The target was a DUF7674 domain-containing protein from Gemmatimonas aurantiaca.

Target sequence: MLTTAEVMSKLQSIAPGFGEYWNDPENLFRADDGSFTFHGMFVEFSHYVREEFELLDEATRVQLFQFAEECAAHRQRSDTELSNAVYTCFIENLTNEPISAQIRSYLGPKSLALFDAWDNPAGPDAA

Starting nanobody, numbered sequentially along the chain: QVQLQESGGGLVQAGGSLRLSCAASGRNVGGLIVGWFRQAPGKEREFVAAIPWIDGSTKYVDSVKGRFTISRDNSKNTVYLEMNSLKPEDTAVYYCGATDSGGARITKPSQVAYWGQGTQVTVSS

Computed backbone of the complex, before any changes:
């Protein structure tokens, strides 16, 4: 079972520029005592990816979406909070954006299925 | 696509309390961050407090910490600002604001996608 600290450490290892976003004084998802949730972490990471995706090198893009796919796959165990955060606070937040078409080719099978359900102007119910 | 409707402003004596409400409606309100800003006469609109719908974490400008509490009621899609120990310096028009979908910052007016109309809070000495 991955902890919030382990996931944060891994995200910053894959994408060191995320540290500047996470430690930004305006980031409200990091509490004053340093605590945070999977959901808040992935909202902030989605913000980083939306802003920086075009500047990330290929290796970083591949690794971050592969790691997200691994986190999403943890749904089968008591890690449902982590997988839920990846779906609702990361993958969903990357749909319907100017960069969405570029991102699609990096998604693993579980992430892609969710992404395609949401990547349309009216959401999945419109299909 | 998001409408914000403020209420609860008024006149109060120094040391008193008020509760502001911001009712949110529209598409995808659950993914937004809602915040309160204020604008005193002759000053720029400034950040007061914020709360995202997703995890309820809160942020406050230093001058209101310990006196103001931001909270939310998911069943009513409403955010509240409870203002206690009010001072004349708190006199301002208070605005509710919200991010666009996927927004992660709301500490500056330029980061706000949707504004309410504003409600006057006047604290008499």
């Amino acid at each position: 079972m991955l902890t919030t600290a382990e996931v944060m450490s891994k995200l910053q290892s894959i994408a060191p520029g995320f540290g500047e976003y996470w430690n930004d004084p305006e980031n409200l998802f990091r509490a004053d005592d340093g605590s945070f949730t999977f959901h808040g972490m992935f909202v902030e990471f989605s913000h980083y990816v939306r802003e920086e995706f075009e500047l990330l090198d290929e290796a970083t893009r591949v690794q971050l979406f592969q790691f997200a796919e691994e986190c999403a796959a943890h749904r089968q165990r008591s890690d449902t909070e982590l997988s839920n955060a990846v779906y609702t606070c990361f993958i969903e937040n990357l749909t319907n954006e100017p960069i969405s078409a570029q991102i699609r080719s990096y998604l693993g099978p579980k992430s892609l299925a969710l992404f395609d359900a949401w990547d349309n102007p009216a959401g999945p119910d419109a299909a | 696509q998001v409408q914000l409707q403020e209420s609860g402003g008024g006149l109060v004596q120094a040391g008193g309390s008020l509760r502001l409400s911001c009712a949110a409606s529209g598409r995808n309100v659950g993914g937004l961050i809602v915040g309160w800003f204020r604008q005193a006469p002759g000053k720029e609109r400034e950040f007061v407090a914020a709360i995202p719908w997703i995890d309820g974490s809160t942020k406050y400008v230093d001058s209101v910490k310990g006196r103001f509490t931001i909270s939310r009621d998911n069943s009513k899609n409403t955010v509240y600002l409870e203002m206690n120990s009010l001072k004349p310096e708190d006199t301002a028009v208070y605005y509710c604001g919200a991010t666009d979908s996927g927004g992660a910052r709301i500490t500056k007016p330029s980061q706000v996608a949707y504004w309410g109309q504003g409600t006057q809070v006047t604290v008499s000495s």

All structures and binding outcomes described here are computed predictions, with no affinity measurements behind them.

The first candidate carried Q111F in CDR3, and here the mutation lowered predicted binding. Q111 had formed a hydrogen bond with E26, in a loop of the target. Phenylalanine cannot donate such a bond and places a nonpolar ring beside a carboxylate, which may explain the loss. The mutant could not be placed reliably on the target, so its contacts were unknown, and the starting design remained the incumbent.

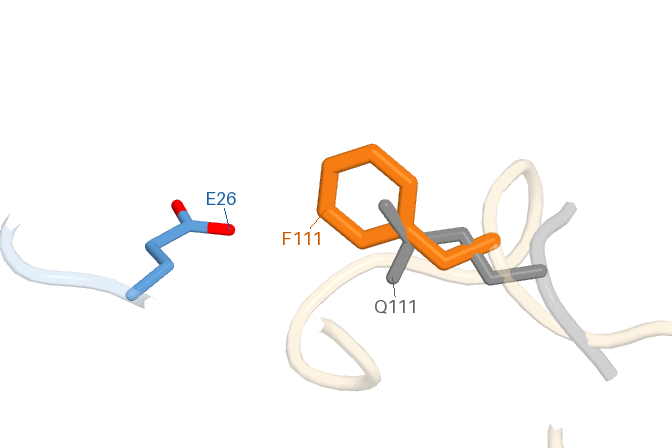
Q111F near target E26, with the old side chain in gray, the new one in orange and target residues in blue. Only one of the repeated predictions is pictured each time, with dashes for its possible hydrogen bonds; some don't hold up in repeat predictions, and the text doesn't count them.

Carrying A50H+R105K, the binder was predicted to bind far worse than the incumbent. A50, in CDR2, had only grazed target L28. R105, in CDR3, had formed salt bridges with target D24 and E44, hydrogen-bonded to the backbone of Y21 and lain against D24, E26 and N27. No dependable pose emerged for the mutant. Disruption of the arginine network was a plausible cause, as was crowding by histidine, but the pair could not distinguish them. Neither mutation was kept.

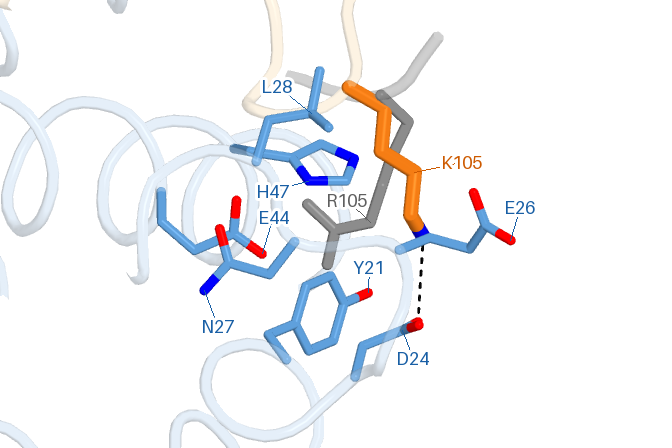
R105K with target Y21, D24, E26, N27, L28, E44 and H47.

R105K was then evaluated alone, and its predicted effect on binding was unfavorable. The pose was again uncertain. Lysine preserves the positive charge but lacks the broad, flat guanidinium group that lets arginine engage several acceptors at once, so charge alone appeared insufficient at this acidic site. The loss was smaller than for the pair, suggesting that A50H had added a penalty of its own. R105 was retained.

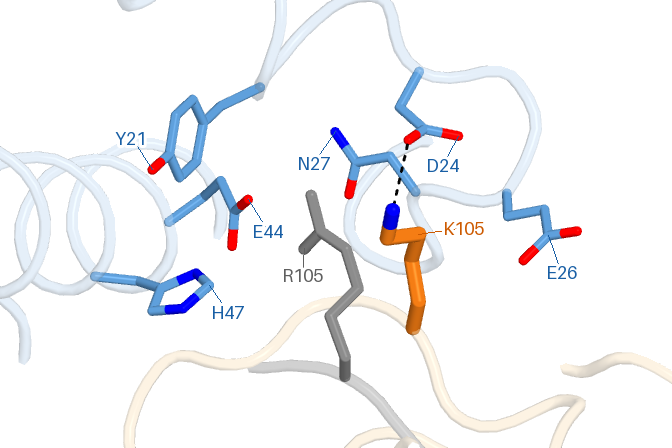
R105K with target Y21, D24, E26, N27, E44 and H47.

Once G102K was in CDR3, predicted affinity was higher. Glycine had offered only a backbone hydrogen bond to target R50. Lysine kept that bond, laid its side chain against R50 and N93, hydrogen-bonded to the backbone of T95 and formed a salt bridge with E97. Placing a side chain on this previously unused patch probably produced the gain, although the contributions of packing and charge could not be separated. This candidate became the incumbent.

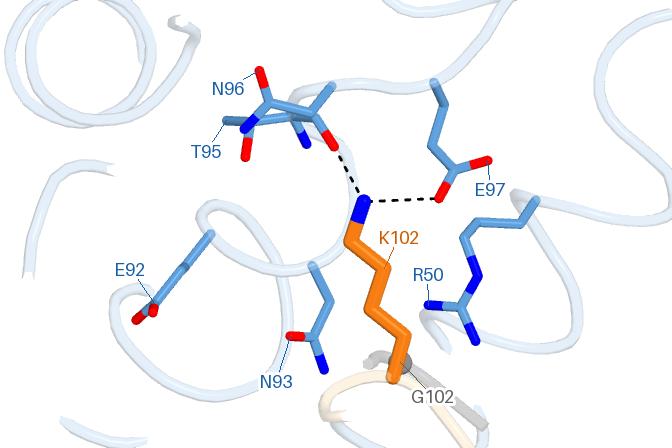
G102K with target R50, E92, N93, T95, N96 and E97.

In the next candidate, G103Y+A104P raised predicted binding. Both mutations lay in CDR3. G103 had brushed target V43, and the tyrosine made similarly marginal contact with R50. A104 had rested on target H47, whereas proline covered both H47 and V43 on the same helix. Binder D55 also gained packing against target T37. The wider nonpolar contact and a stiffer loop could both have helped, but neither mutation was tested alone. Both were carried forward.

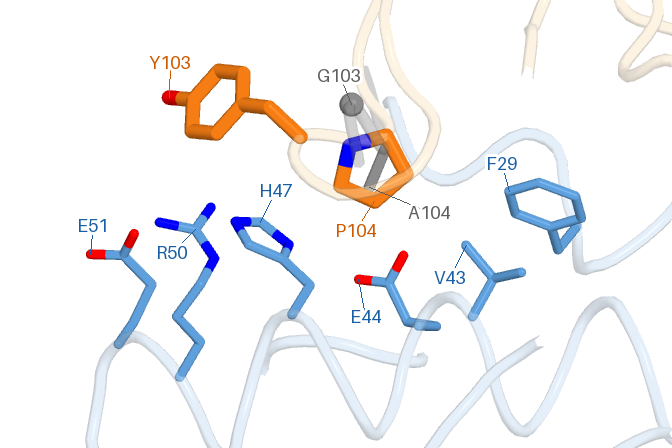
G103Y+A104P with target F29, V43, E44, H47, R50 and E51.

With S101M added to CDR3, the binder was predicted to bind better than the incumbent. The small, polar serine had scarcely reached target V43, while methionine packed against it. A longer, flexible, nonpolar side chain suits a valine surface, and the gain probably came from covering that surface more fully. The mutation was kept.

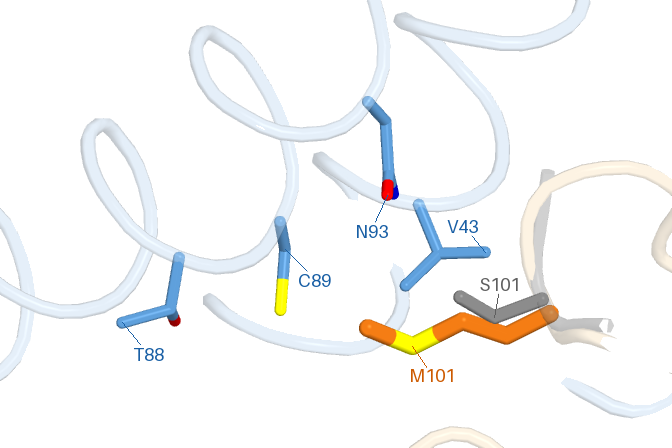
S101M with target V43, T88, C89 and N93.

The reversion K102G was assessed next, and the predicted effect was strongly unfavorable. The backbone hydrogen bond to target R50 survived, but the side-chain contacts with R50, N93, T95 and E97 disappeared. New packing of binder Y103 on target H47 did not compensate. The result supported a role for a side chain at position 102, though glycine may also have loosened the loop. K102 stayed in place.

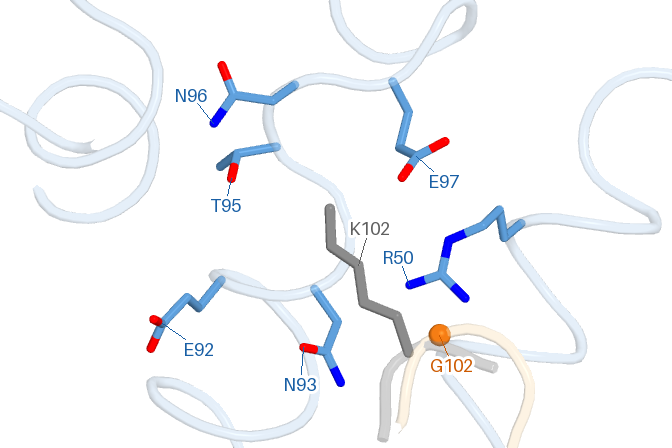
K102G with target R50, E92, N93, T95, N96 and E97.

Once I54G+T58Y was introduced into CDR2, predicted affinity was much lower. I54 had packed against target H39 and C89, and glycine made no persistent contact. Position 58 did not engage the target stably as either threonine or tyrosine. Binder W53 moved against target H39, while binder D55 lost its packing on F29 and its hydrogen bond to T37. Removal of the branched hydrophobic side chain was the likelier cause, although an indirect effect of T58Y could not be excluded. The incumbent was unchanged.

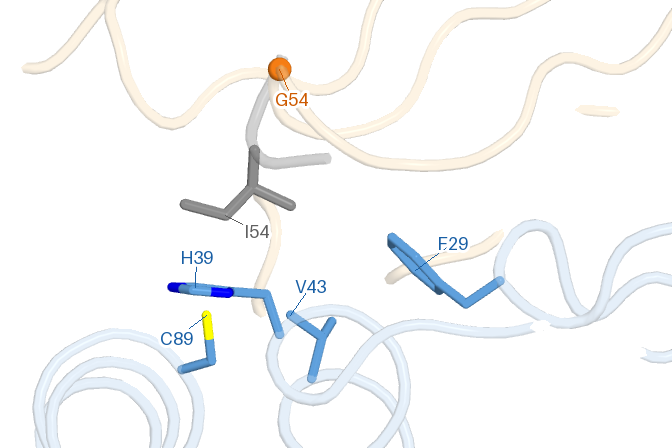
I54G with target F29, H39, V43 and C89.

The combination D55L+K102S lowered predicted binding. In CDR2, D55 had packed on target F29 and T37 and hydrogen-bonded to T37. Leucine lost that bond and lay instead against A31, S35, F36 and T37. In CDR3, serine preserved only the backbone bond to target R50. The pose shifted as well: binder S57 gained contacts with target L28, R30 and A31, but binder I33 and K59 left L28, and I54 left C89. The new contacts apparently did not replace the old ones. The loss could not be assigned to either mutation, and both were dropped.

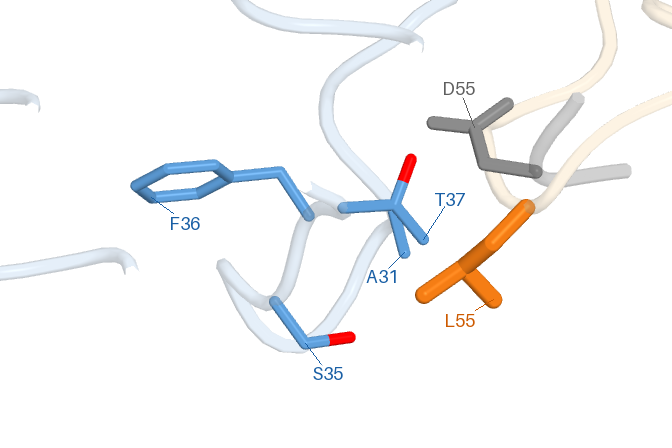
D55L with target A31, S35, F36 and T37, with the old binder superimposed on the new pose.

Carrying I33A in CDR1, the binder was expected to bind far worse than the incumbent. Isoleucine had packed on target L28 and F29, whereas alanine only skimmed L28. Binder A50 and S57 gained contacts with that loop, but I54 lost target C89, and D55 lost both F29 and its hydrogen bond to T37. I33 therefore seemed to supply hydrophobic packing and also to hold the target loop in register with CDR2. It was retained.

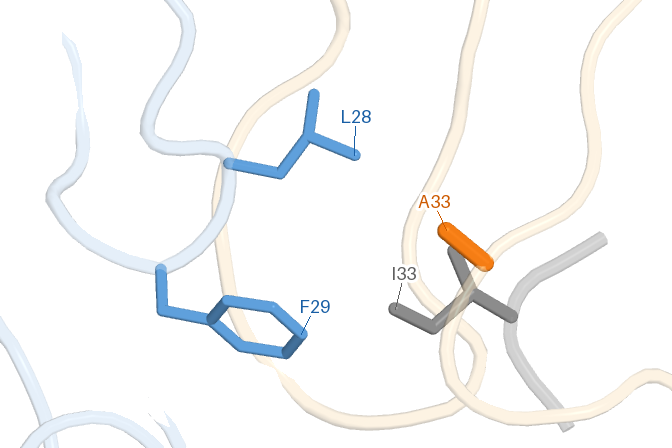
I33A with target L28 and F29.

G31R+P52A was evaluated next, and the predicted effect on binding was favorable. G31, in CDR1, had made no lasting contact, while arginine formed a salt bridge with target E92 and a hydrogen bond with N93. In CDR2, P52 had packed on target L28 and F29, and alanine kept only F29. Binder S57 now packed on both L28 and F29, and binder R27 hydrogen-bonded to the backbone of target A122. A long, positive side chain reaching an acidic helix surface offered the simplest explanation, but P52A may have helped by letting CDR2 settle differently. The pair entered the incumbent together.

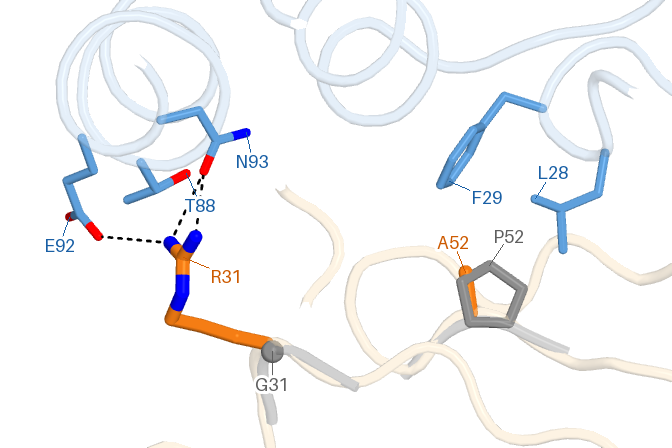
G31R+P52A with target L28, F29, T88, E92 and N93.

With I51R+Y103V in the sequence, predicted affinity was about the same. Position 51, in CDR2, made only glancing contact with target L28 as either residue. In the incumbent, Y103 had come to pack against and hydrogen-bond with target E97, whereas valine merely brushed R50. Binder R27 also lost its bond to target A122. The contact changes did not explain the neutral result; the lost interactions may have been minor, or the mutations may have offset each other. Neither was adopted.

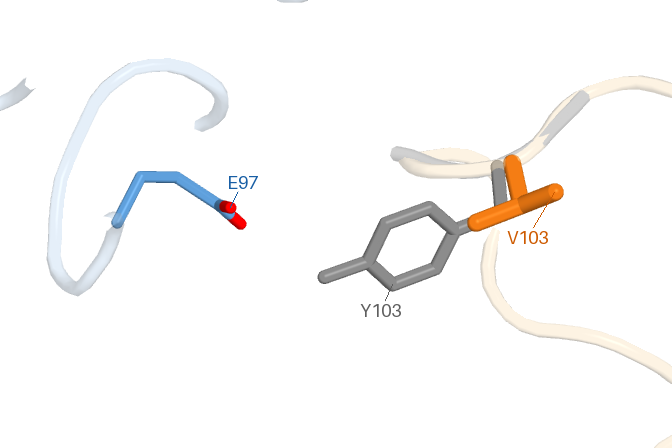
Y103V with target E97.

In the following candidate, K102A kept predicted binding roughly steady. Alanine retained packing on target N93 but gave up the contacts with R50, T95 and E97, including the salt bridge. Binder Y103 took up packing and a hydrogen bond with R50, which may have compensated. The lysine charge was thus dispensable in this background. Given the earlier glycine result, even a small side chain against N93, or a less flexible backbone, might account for much of the benefit, although the incumbent had changed between those tests. K102 was kept.

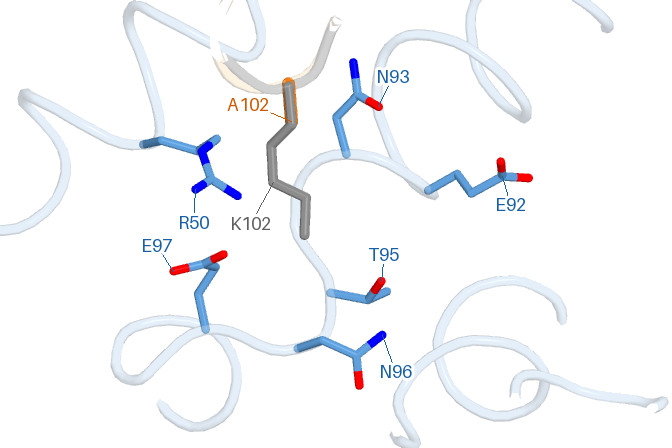
K102A with target R50, E92, N93, T95, N96 and E97.

Bearing D55Y, the binder was predicted to bind worse than the incumbent. Tyrosine packed on target T37 and H39 but lost the aspartate's hydrogen bond to T37 and its contact with F29. Binder I54 also separated from target F29 and C89, and binder K59 from L28. Together with the leucine candidate, this suggested that a short hydrogen-bond acceptor fitted here, while bulkier, less polar residues displaced the neighboring CDR2 contacts. D55 was retained.

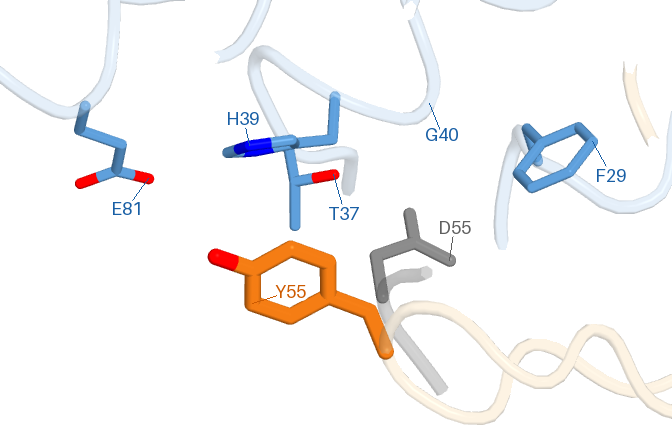
D55Y with target F29, T37, H39, G40 and E81.

S57W+K102H was also evaluated, and the prediction was strongly unfavorable. In CDR2, S57 had packed on target L28 and F29. Tryptophan left L28, spread across F29, A31, S35, F36 and T37, and hydrogen-bonded to the S35 backbone. In CDR3, histidine kept the contacts with target R50 and N93 and added a bond to the N93 backbone, but lost T95 and E97. Binder K108 and Q111 regained polar contacts with target E26, while R27 lost A122 and I54 lost F29. Because alanine had been tolerated at 102, the bulky tryptophan was a plausible cause, but histidine could have imposed a separate penalty. Neither mutation was kept.

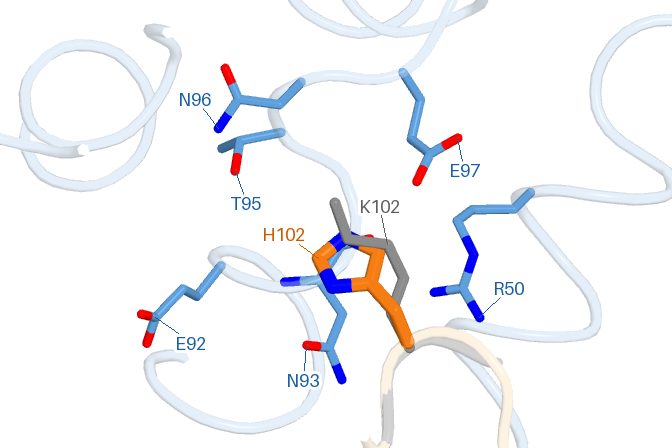
K102H with target R50, E92, N93, T95, N96 and E97.

The best design overall was the incumbent established by G31R+P52A, which also carried S101M, G102K, G103Y and A104P. It had a confidently modelled interface and was predicted to bind far better than the starting nanobody.

Final sequence: QVQLQESGGGLVQAGGSLRLSCAASGRNVGRLIVGWFRQAPGKEREFVAAIAWIDGSTKYVDSVKGRFTISRDNSKNTVYLEMNSLKPEDTAVYYCGATDMKYPRITKPSQVAYWGQGTQVTVSS

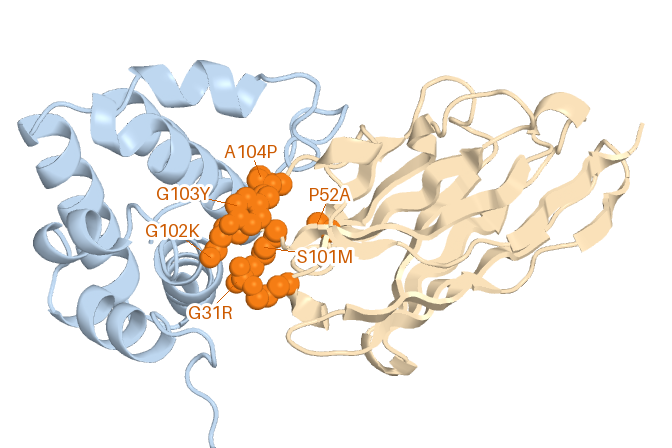
The final complex, with the target in pale blue, the binder in pale orange and side chains that differ from the start as orange spheres.

For this target, the predictions favored nonpolar packing flanked by well-matched polar groups. Binder I33 covered target L28 and F29, I54 reached F29, H39 and C89, and M101 and P104 covered V43 and its neighbors C89 and H47, respectively. Among the polar positions, they favored arginine at 105 for target D24 and E44, and aspartate at 55 for T37. Arginine at 31, facing target E92 and N93, belonged to a favorable pair, as did P104, so neither was established independently. Position 102 needed a side chain, with lysine and alanine performing alike, and position 103 appeared tolerant.

The predictions argued against shrinking I33, replacing R105 with lysine, leaving glycine at 102, or placing large nonpolar residues at 55 or, less certainly, 111. Evidence from paired mutations also cautioned against glycine at 54 and bulky rings at 50 or 57. Additional contacts were generally not favored when they came at the expense of the existing packing around target L28, F29 and C89.